The starting design is an 89-residue minibinder that rests its first and fourth helices against an HNH/Endo VII superfamily nuclease toxins domain-containing protein from Pseudomonadota. All structures and binding changes described here come from prediction, and none from laboratory measurement.

Target sequence: MPSSKNKHLDHSRTTYHPDGSITFYDHKGRAVTYDKYGNPDFSPYAEKEVTSTRFNGDRKHDNKIANEEIGYKGDKKEDIYKAPPGKVWHHVDKETLILLDAELHKNFPHTGGASELIHG

Starting binder: DSQLIKSLEHELKATKNIVKKGEGPPFAQDIIKLYEFLIKNGGKLSPKVIKKLKKLRKKFKNDPRSLNMLNFIIMILASFHGIDEIDLD

A model of the two together, with the target as the first chain:
Amino acid sequence: MPSSKNKHLDHSRTTYHPDGSITFYDHKGRAVTYDKYGNPDFSPYAEKEVTSTRFNGDRKHDNKIANEEIGYKGDKKEDIYKAPPGKVWHHVDKETLILLDAELHKNFPHTGGASELIHG
Amino acid sequence: DSQLIKSLEHELKATKNIVKKGEGPPFAQDIIKLYEFLIKNGGKLSPKVIKKLKKLRKKFKNDPRSLNMLNFIIMILASFHGIDEIDLD
């Protein structure tokens, strides 16, 4: 009952910055800073980074391009359309994806703002 | 929750500063009013708050910048209340 207020984030560690940004911490101590517009910065946790002008914001399309760039094929033919096991491809901007741990990405809510901006 | 109010006050100040610089999203004044409303109501997820969030989500639907800032407010509220998301549909 009392634990429901801190499901993914440890707000006892929440840090407020003079520029209007906020840093949230998960219960493992990983830290993500949100700018004053609500955009998370996952870049400290990027395992891979792929830049392409061919990204169009469709998840399967963009995943395939990013996977091909890093040499990931998976076990099955359809795996090329998914991030590697336990990972996600996260849009930093229109032309940039970063590979993140899926748990990290789930724990730190994101607005979908980069995806919405890309898709229009 | 004093941490929730602190976060809302911090972001209210940041939003006002964005507007002073002429850099605010089209619905910046609605966002400021929402922060003030939430702070005045102690950050509660009351039916009145849910109704206001639904109204603004509809109003902002075609403005990605305003919608992104609204979604950030929704994320803050959900996080401090210990829920995965707030149902606005």

Helix 1 lies across the target's strands, with binder His10 among target Tyr16, His17, Gly20 and Ile22. Helix 4 brings Asn68, Met69, Phe72 and Met75 to a surface that includes target Phe24, Tyr34 and the loops around Tyr37 and Pro109. Farther along, binder Ser79 and Phe80 meet target His11, and binder Asp84 reaches target Lys7.

## Step 1: Glu23

With methionine in place of Glu23, the binder comes out behind in the prediction. This loop glutamate only grazes target Tyr37, and the variant cannot be placed reliably on the target. So slight a contact does not explain the loss, though the missing negative charge may matter. Glu23 stays.

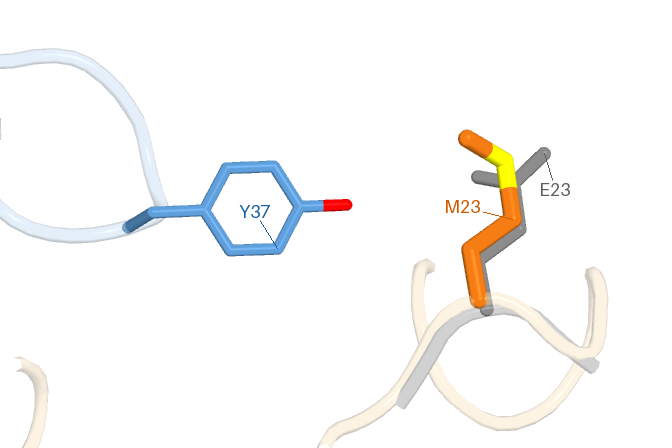
Methionine (orange) in place of binder Glu23 (gray), overlaid on the earlier pose beside target Tyr37 (blue). The close-ups each come from a single predicted structure, whose polar contacts are dashed; the text follows the consensus of the predictions, so the two can differ.

## Step 2: Asn71 and Asp84

Lysine in place of Asn71, together with leucine in place of Asp84, is computed to be strongly unfavorable. Asn71, on helix 4, just brushes target Thr111, while the loop residue Asp84 forms a salt bridge with target Lys7. Leucine cannot pair with that charge, but the variant has no dependable pose, and the cost cannot be divided between the mutations. Both are dropped.

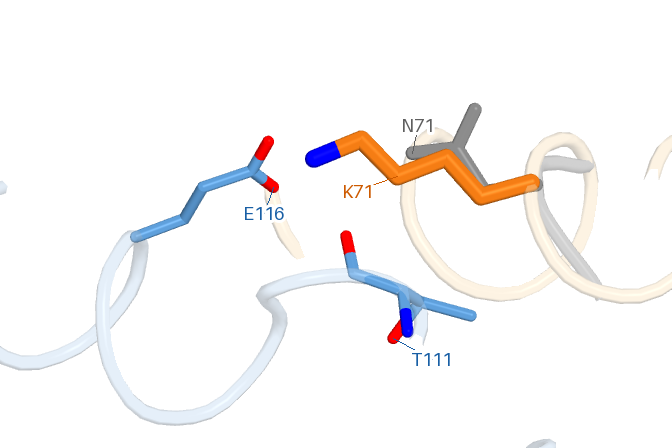
Lysine in place of binder Asn71, overlaid on the earlier pose near target Thr111 and Glu116.

## Step 3: Asp84

Glutamate in place of Asp84 is predicted to destabilize the complex greatly. The mutation keeps the charge that pairs with target Lys7 and adds only a methylene group, yet the binder's placement becomes uncertain. Negative charge alone seems insufficient here, and the contacts do not account for so large an effect. Aspartate is retained.

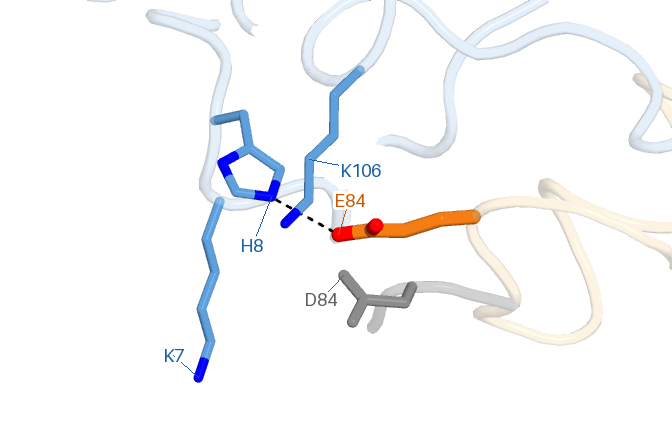
Glutamate in place of binder Asp84, with target Lys7, His8 and Lys106.

## Step 4: Ile83

Valine in place of Ile83 leaves the prediction essentially unchanged. Neither side chain makes a lasting contact with the target from this loop, so trimming a carbon presumably goes unnoticed at the interface. The starting sequence is still the best design so far.

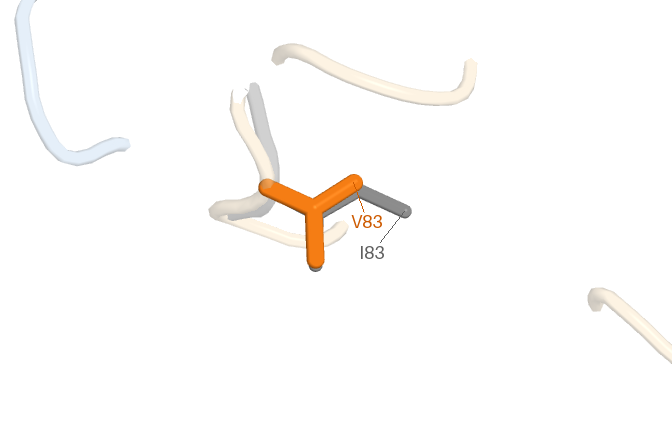
Valine in place of binder Ile83, with no target residue near enough to be drawn.

## Step 5: His10 and His81

A variant with glutamine in place of His10 and lysine in place of His81 comes out behind in the prediction. His10 nestles against the target's strands and hydrogen-bonds to the backbone of target His17 and Ser21, whereas His81, on helix 4, scarcely reaches target Lys5. Losing the His10 ring is the likelier cause, but paired mutations and an uncertain pose leave that unproven. Neither is kept.

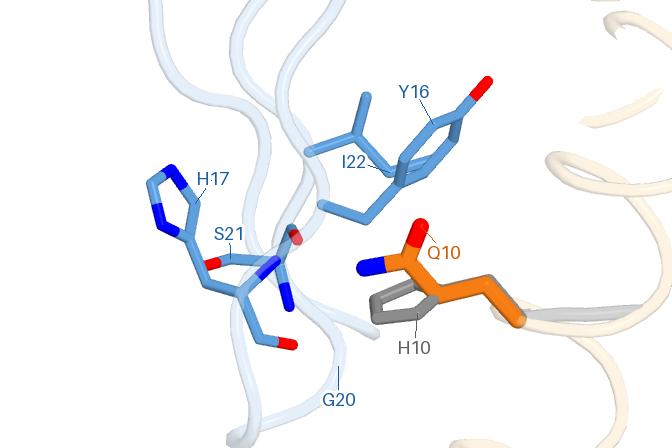
Glutamine in place of binder His10, overlaid on the earlier pose among target Tyr16, His17, Gly20, Ser21 and Ile22.

## Step 6: Ala14

Histidine in place of Ala14 is computed to be unfavorable. The alanine sits on helix 1, in glancing contact with target Gly20 and Lys36. An imidazole ring may be too bulky for that gap, although there is no trustworthy pose in which to check. Alanine remains.

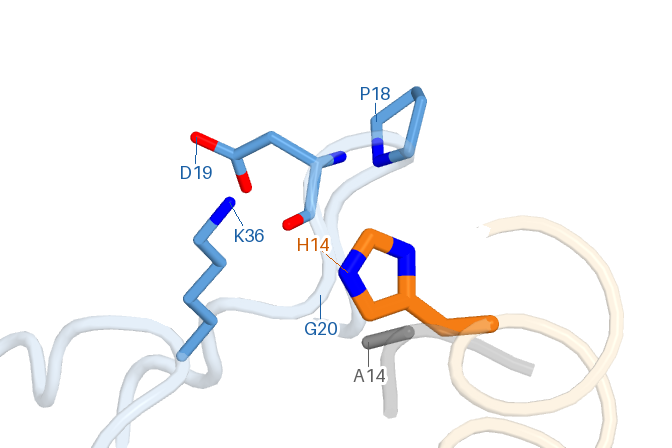
Histidine in place of binder Ala14, near target Pro18, Asp19, Gly20 and Lys36.

## Step 7: Phe80

Asparagine in place of Phe80 puts the design far behind in the prediction. Phe80 leans on target His11 from the end of helix 4, and without it the binder finds no well-defined position. A small polar amide probably cannot replace the broad ring, either against the histidine or within the binder's own fold. The mutation is discarded.

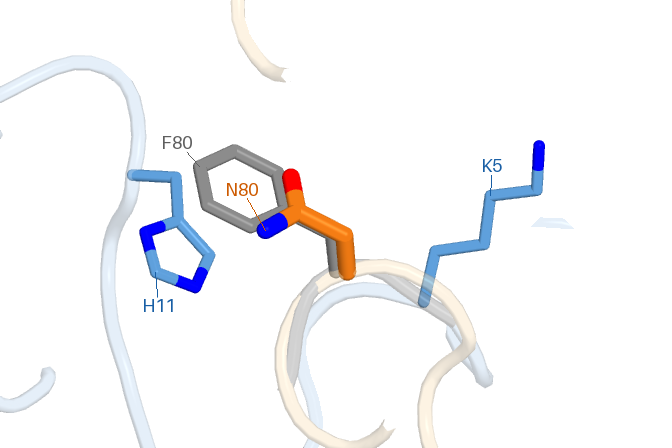
Asparagine in place of binder Phe80, overlaid on the earlier pose with target Lys5 and His11.

## Step 8: Met69 and Phe80

Combining leucine in place of Met69 with asparagine in place of Phe80 is predicted to destabilize the complex severely. Met69, on helix 4, normally lies against target Tyr37; the new contacts cannot be read with confidence. Since the asparagine is already very costly alone, this shows only that leucine does not rescue it. Both original residues stay.

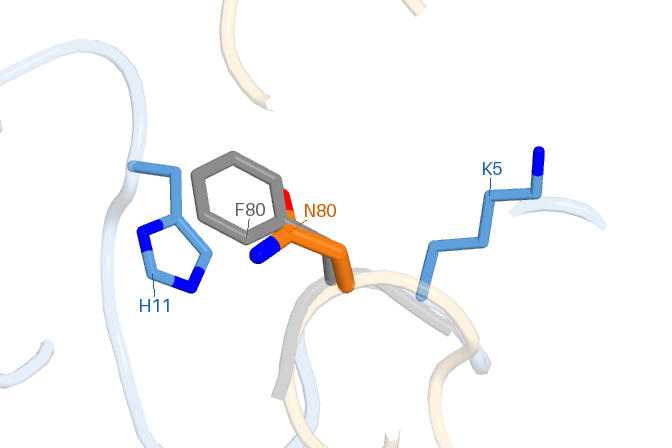
Asparagine in place of binder Phe80 in the double mutant, overlaid on the earlier pose beside target Lys5 and His11.

## Step 9: Arg65

Methionine in place of Arg65 is computed to be highly unfavorable. This helix 4 arginine only skims target Tyr37, and the variant's binding mode is unresolved, so the contacts offer little explanation. Its charge might matter at longer range or support the binder's own structure. The starting design stands.

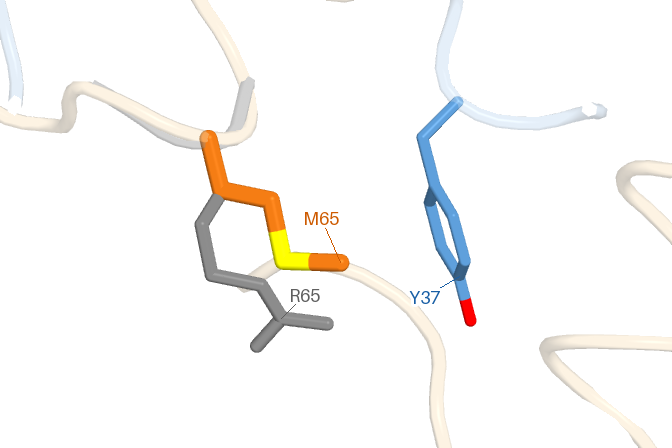
Methionine in place of binder Arg65, overlaid on the earlier pose next to target Tyr37.

## Step 10: Glu11

With tryptophan in place of Glu11, the design comes out about level in the prediction. The glutamate on helix 1 rests against target Ile22; the indole keeps that contact and spreads to Tyr34, Asp35, Lys36 and Gly38. Binder Met75 and Ile76 also pick up target His110 and Phe24, respectively.

However, binder Ser7 loses its packing against target Tyr16, and binder His10 lets go of target His17. The gains and losses may cancel, and the tryptophan is not carried forward.

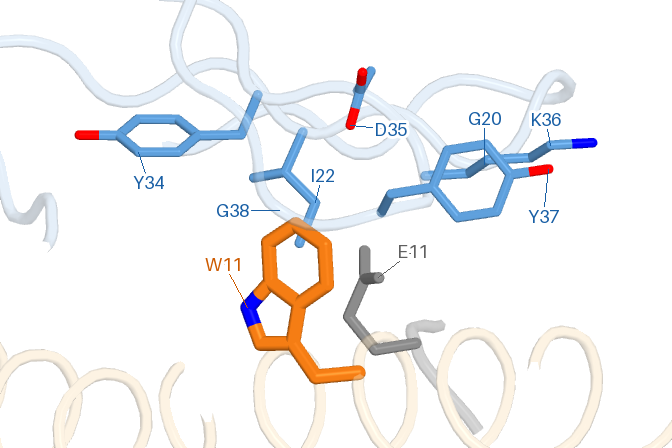
Tryptophan in place of binder Glu11, with target Gly20, Ile22 and the stretch from Tyr34 to Gly38.

## Step 11: Asn68 and Met75

Histidine in place of Asn68 and phenylalanine in place of Met75 together fall far behind in the prediction. Asn68 hydrogen-bonds to target Asn39, Thr111 and the backbone of Tyr37, while Met75 fits against target Phe24, Tyr34 and Pro109. A rigid ring could upset either arrangement, but no reliable pose emerges and neither mutation can be singled out. Both are set aside.

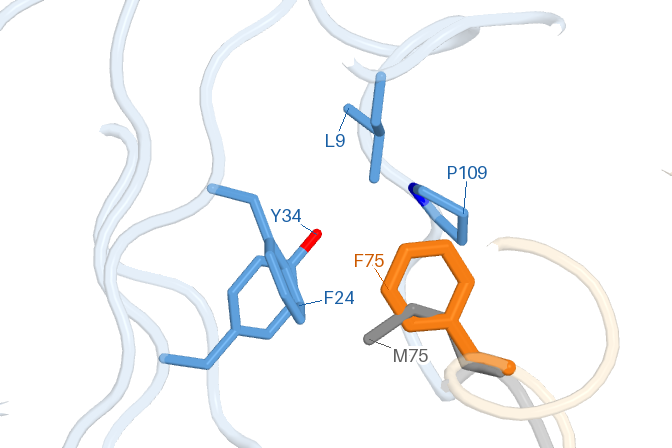
Phenylalanine in place of binder Met75, overlaid on the earlier pose among target Leu9, Phe24, Tyr34 and Pro109.

## Step 12: Gln3 and Asn68

Leucine in place of Gln3, along with glutamine in place of Asn68, is predicted to stabilize the complex. At the start of helix 1, residue 3 keeps its hydrogen bond to target Tyr16, which it makes through its backbone. Gln68 still bonds to target Asn39 and Thr111 but gives up the backbone of Tyr37.

These contacts do not explain the gain. Leucine offers more nonpolar surface, and glutamine generally suits a helix better than asparagine, so either could contribute. The double mutant becomes the best design so far.

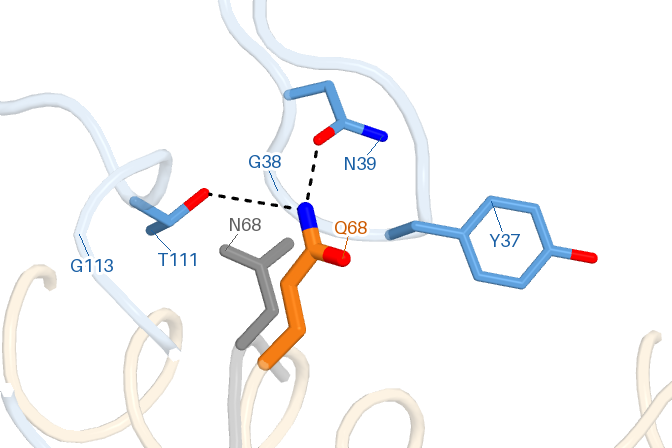
Glutamine in place of binder Asn68, with target Tyr37, Gly38, Asn39, Thr111 and Gly113.

## Step 13: Ile76

Glutamate in place of Ile76 is computed to be very unfavorable. The isoleucine on helix 4 makes only light contact with target Phe24, but its surroundings there are hydrophobic. The variant cannot be positioned with any certainty; a plausible cause is the cost of stripping water from a carboxylate in such a place. Ile76 is kept.

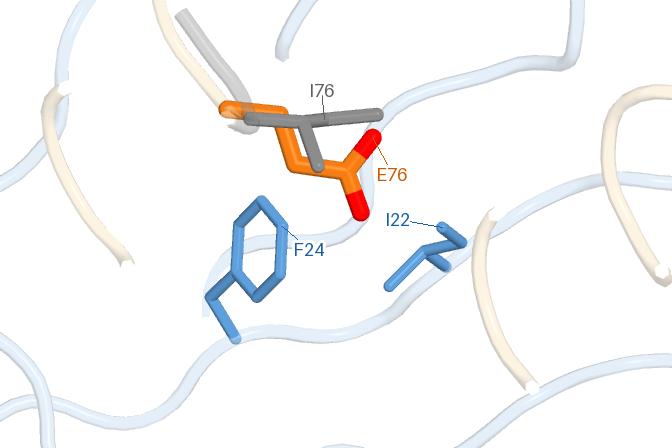
Glutamate in place of binder Ile76, overlaid on the earlier pose facing target Ile22 and Phe24.

## Step 14: Glu11

Arginine in place of Glu11 comes out far ahead in the prediction. In the best design so far, the glutamate merely brushes target Gly20, Ser21, Ile22 and Lys36. Arginine lies along Ile22 and hydrogen-bonds to the backbone of Gly20 and Lys36. Elsewhere, binder His10 settles against target Ile22 and binder Glu23 forms a salt bridge with target Lys36, while binder Ser7 loses its hydrogen bond to target Tyr16.

A long, flexible side chain seems to suit this spot, and arginine can also donate hydrogen bonds to backbone carbonyls, which glutamate cannot. Removing the acid is probably not the whole story, since tryptophan does that without a gain. Arg11 is carried forward.

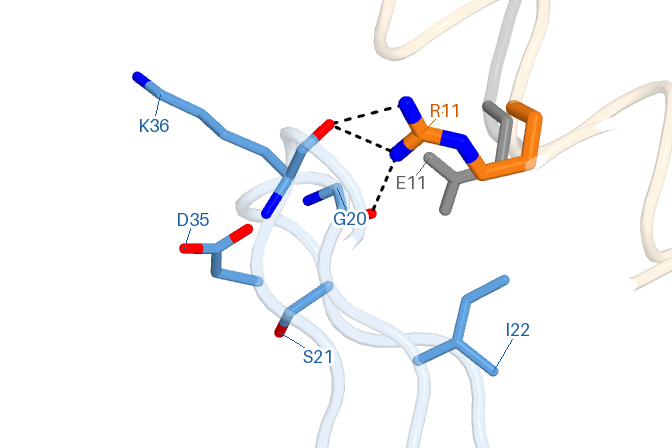
Arginine in place of binder Glu11, with target Gly20, Ser21, Ile22, Asp35 and Lys36.

## Step 15: His10

Tyrosine in place of His10 is computed to be roughly neutral. The new ring still lies against target Tyr16 and Gly20 and bonds to the backbone of His17, but loses the packing with His17 and Ile22 and the bond to Ser21. Binder Ala14 also parts from target Gly20, and binder Gln68 loses its bond to target Thr111. Another polar aromatic apparently does enough of histidine's job, but with no advantage His10 stays.

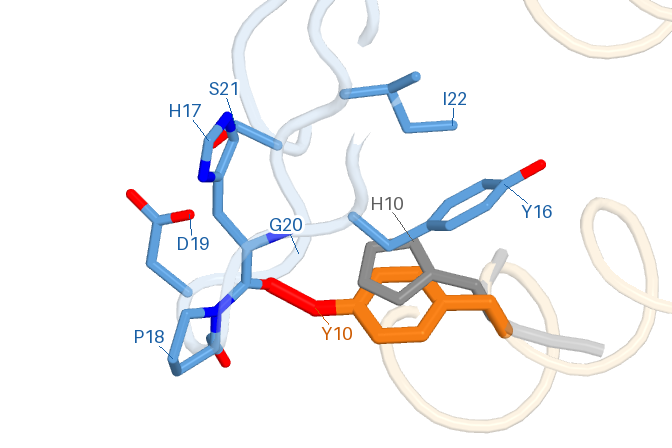
Tyrosine in place of binder His10, beside the target segment from Tyr16 to Ile22.

## Step 16: Asp84

Tyrosine in place of Asp84 makes little difference to the prediction. The salt bridge to target Lys7 gives way to contacts with target Ser4, Asn6, His8 and Lys106, including a hydrogen bond to Asn6. The binder shifts, adding hydrogen bonds from its Ser7 to target Tyr16, its Ser79 backbone to target His11, and its Gly82 backbone to that of target Asn6.

The salt bridge thus looks replaceable, perhaps only when other contacts compensate, though the glutamate and leucine variants were built on an earlier design. Asp84 remains.

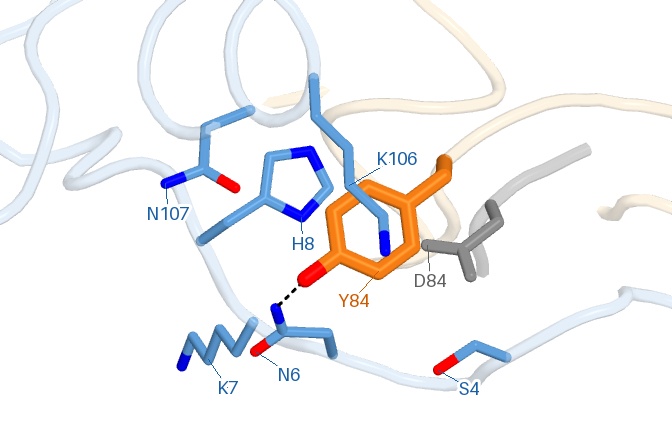
Tyrosine in place of binder Asp84, among target Ser4, Asn6, Lys7, His8, Lys106 and Asn107.

## Step 17: Ser7

Phenylalanine in place of Ser7 is computed to be favorable. From helix 1, serine reaches only target Tyr16, whereas the phenyl ring spans Tyr16, Ile22 and Phe24. Binder Phe72 and Ile76 now also engage target Phe24, and binder Leu3 meets target Ser12, although packing is lost between binder His10 and target His17 and between binder Ala14 and target Gly20.

The ring probably fills a hydrophobic space over the strands, joining the two helices' contact surfaces into one patch. Phe7 enters the best design so far.

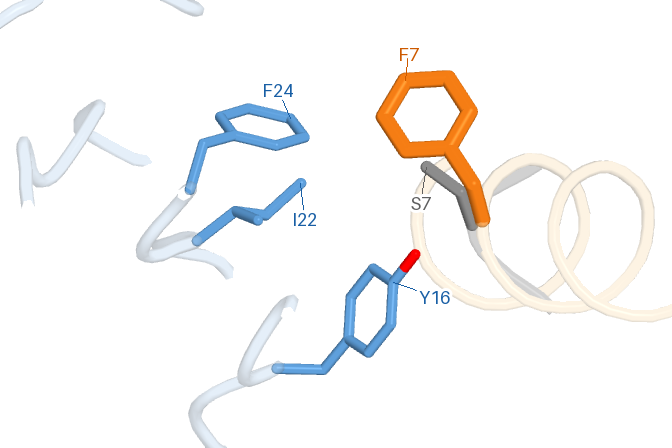
Phenylalanine in place of binder Ser7, with target Tyr16, Ile22 and Phe24.

## Step 18: Arg11 and Phe72

Methionine in place of Arg11, paired with tyrosine in place of Phe72, comes out about even in the prediction. Methionine stays against target Ile22 without arginine's hydrogen bonds. Tyr72 keeps target Phe24, Tyr34 and Gly38 but loses Ile22, and binder His10 moves its hydrogen bond from the backbone of target His17 to that of Gly20.

Arginine's bonds may therefore matter less than its long, flexible chain, unless the tyrosine is making up for them. Neither mutation is adopted.

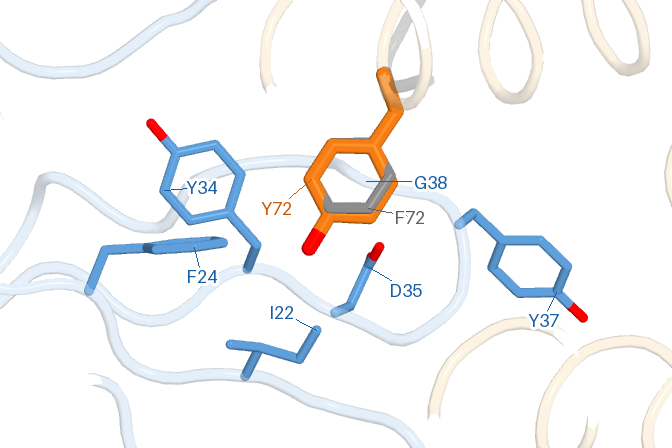
Tyrosine in place of binder Phe72, with target Ile22, Phe24, Tyr34, Asp35, Tyr37 and Gly38.

## Step 19: Phe72 and Met75

Leucine in place of Phe72 with tryptophan in place of Met75 is predicted to leave the complex about as stable as before. The smaller leucine holds target Phe24 and Gly38 but no longer reaches Ile22 or Tyr34. Tryptophan keeps methionine's contacts with target Pro109 and His110 and adds Tyr34 and Thr111.

Helix 4 gains further packing at target Tyr37, Gly38 and His11, while helix 1 loses contacts at target Ile22, His17 and Gly20. Bulk seems to be redistributed without net benefit, and the pair is not kept.

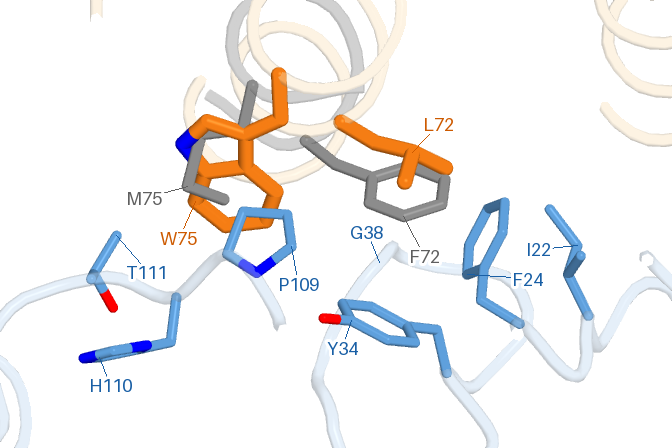
Tryptophan in place of binder Met75 and leucine in place of binder Phe72, with target Ile22, Phe24, Tyr34, Gly38, Pro109, His110 and Thr111.

## The final design and what the target favors

The best design overall is the one from step 17, carrying Leu3, Phe7, Arg11 and Gln68. It comes out far ahead of the start in the prediction, with a confidently modelled interface.

Final binder: DSLLIKFLEHRLKATKNIVKKGEGPPFAQDIIKLYEFLIKNGGKLSPKVIKKLKKLRKKFKNDPRSLQMLNFIIMILASFHGIDEIDLD

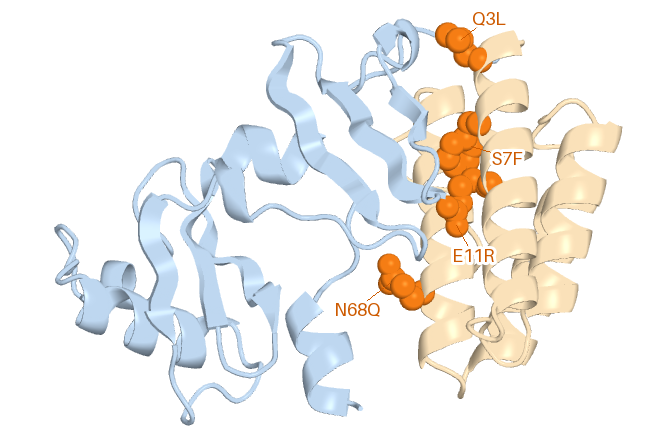
The final complex, with the target in pale blue, the binder in pale orange and the side chains that differ from the start as orange spheres.

The predictions favor hydrophobic cover over the target's strand residues Tyr16, Ile22, Phe24 and Tyr34, supplied by binder Phe7, Phe72 and Ile76, with Met75 extending it to target Pro109 and His110. Beside this patch, binder position 10 suits a ring that can hydrogen-bond, either histidine or tyrosine. Position 11 favors a long, flexible side chain over target Ile22: arginine gives the largest computed gain, and methionine matches it when paired with Tyr72.

Around the edge, the favored binder has an amide at position 68 facing target Asn39, Met69 against target Tyr37, Glu23 opposite target Lys36 and Phe80 against target His11. It also retains Arg65, for reasons its contacts do not reveal.

The predictions argue against a carboxylate at binder position 76, a small polar residue at 80, a bulky histidine at 14 and lengthening Asp84 to glutamate. Nor do they reward size for its own sake: large rings at positions 11, 75 and 84 make new contacts in variants that give up others and end up level.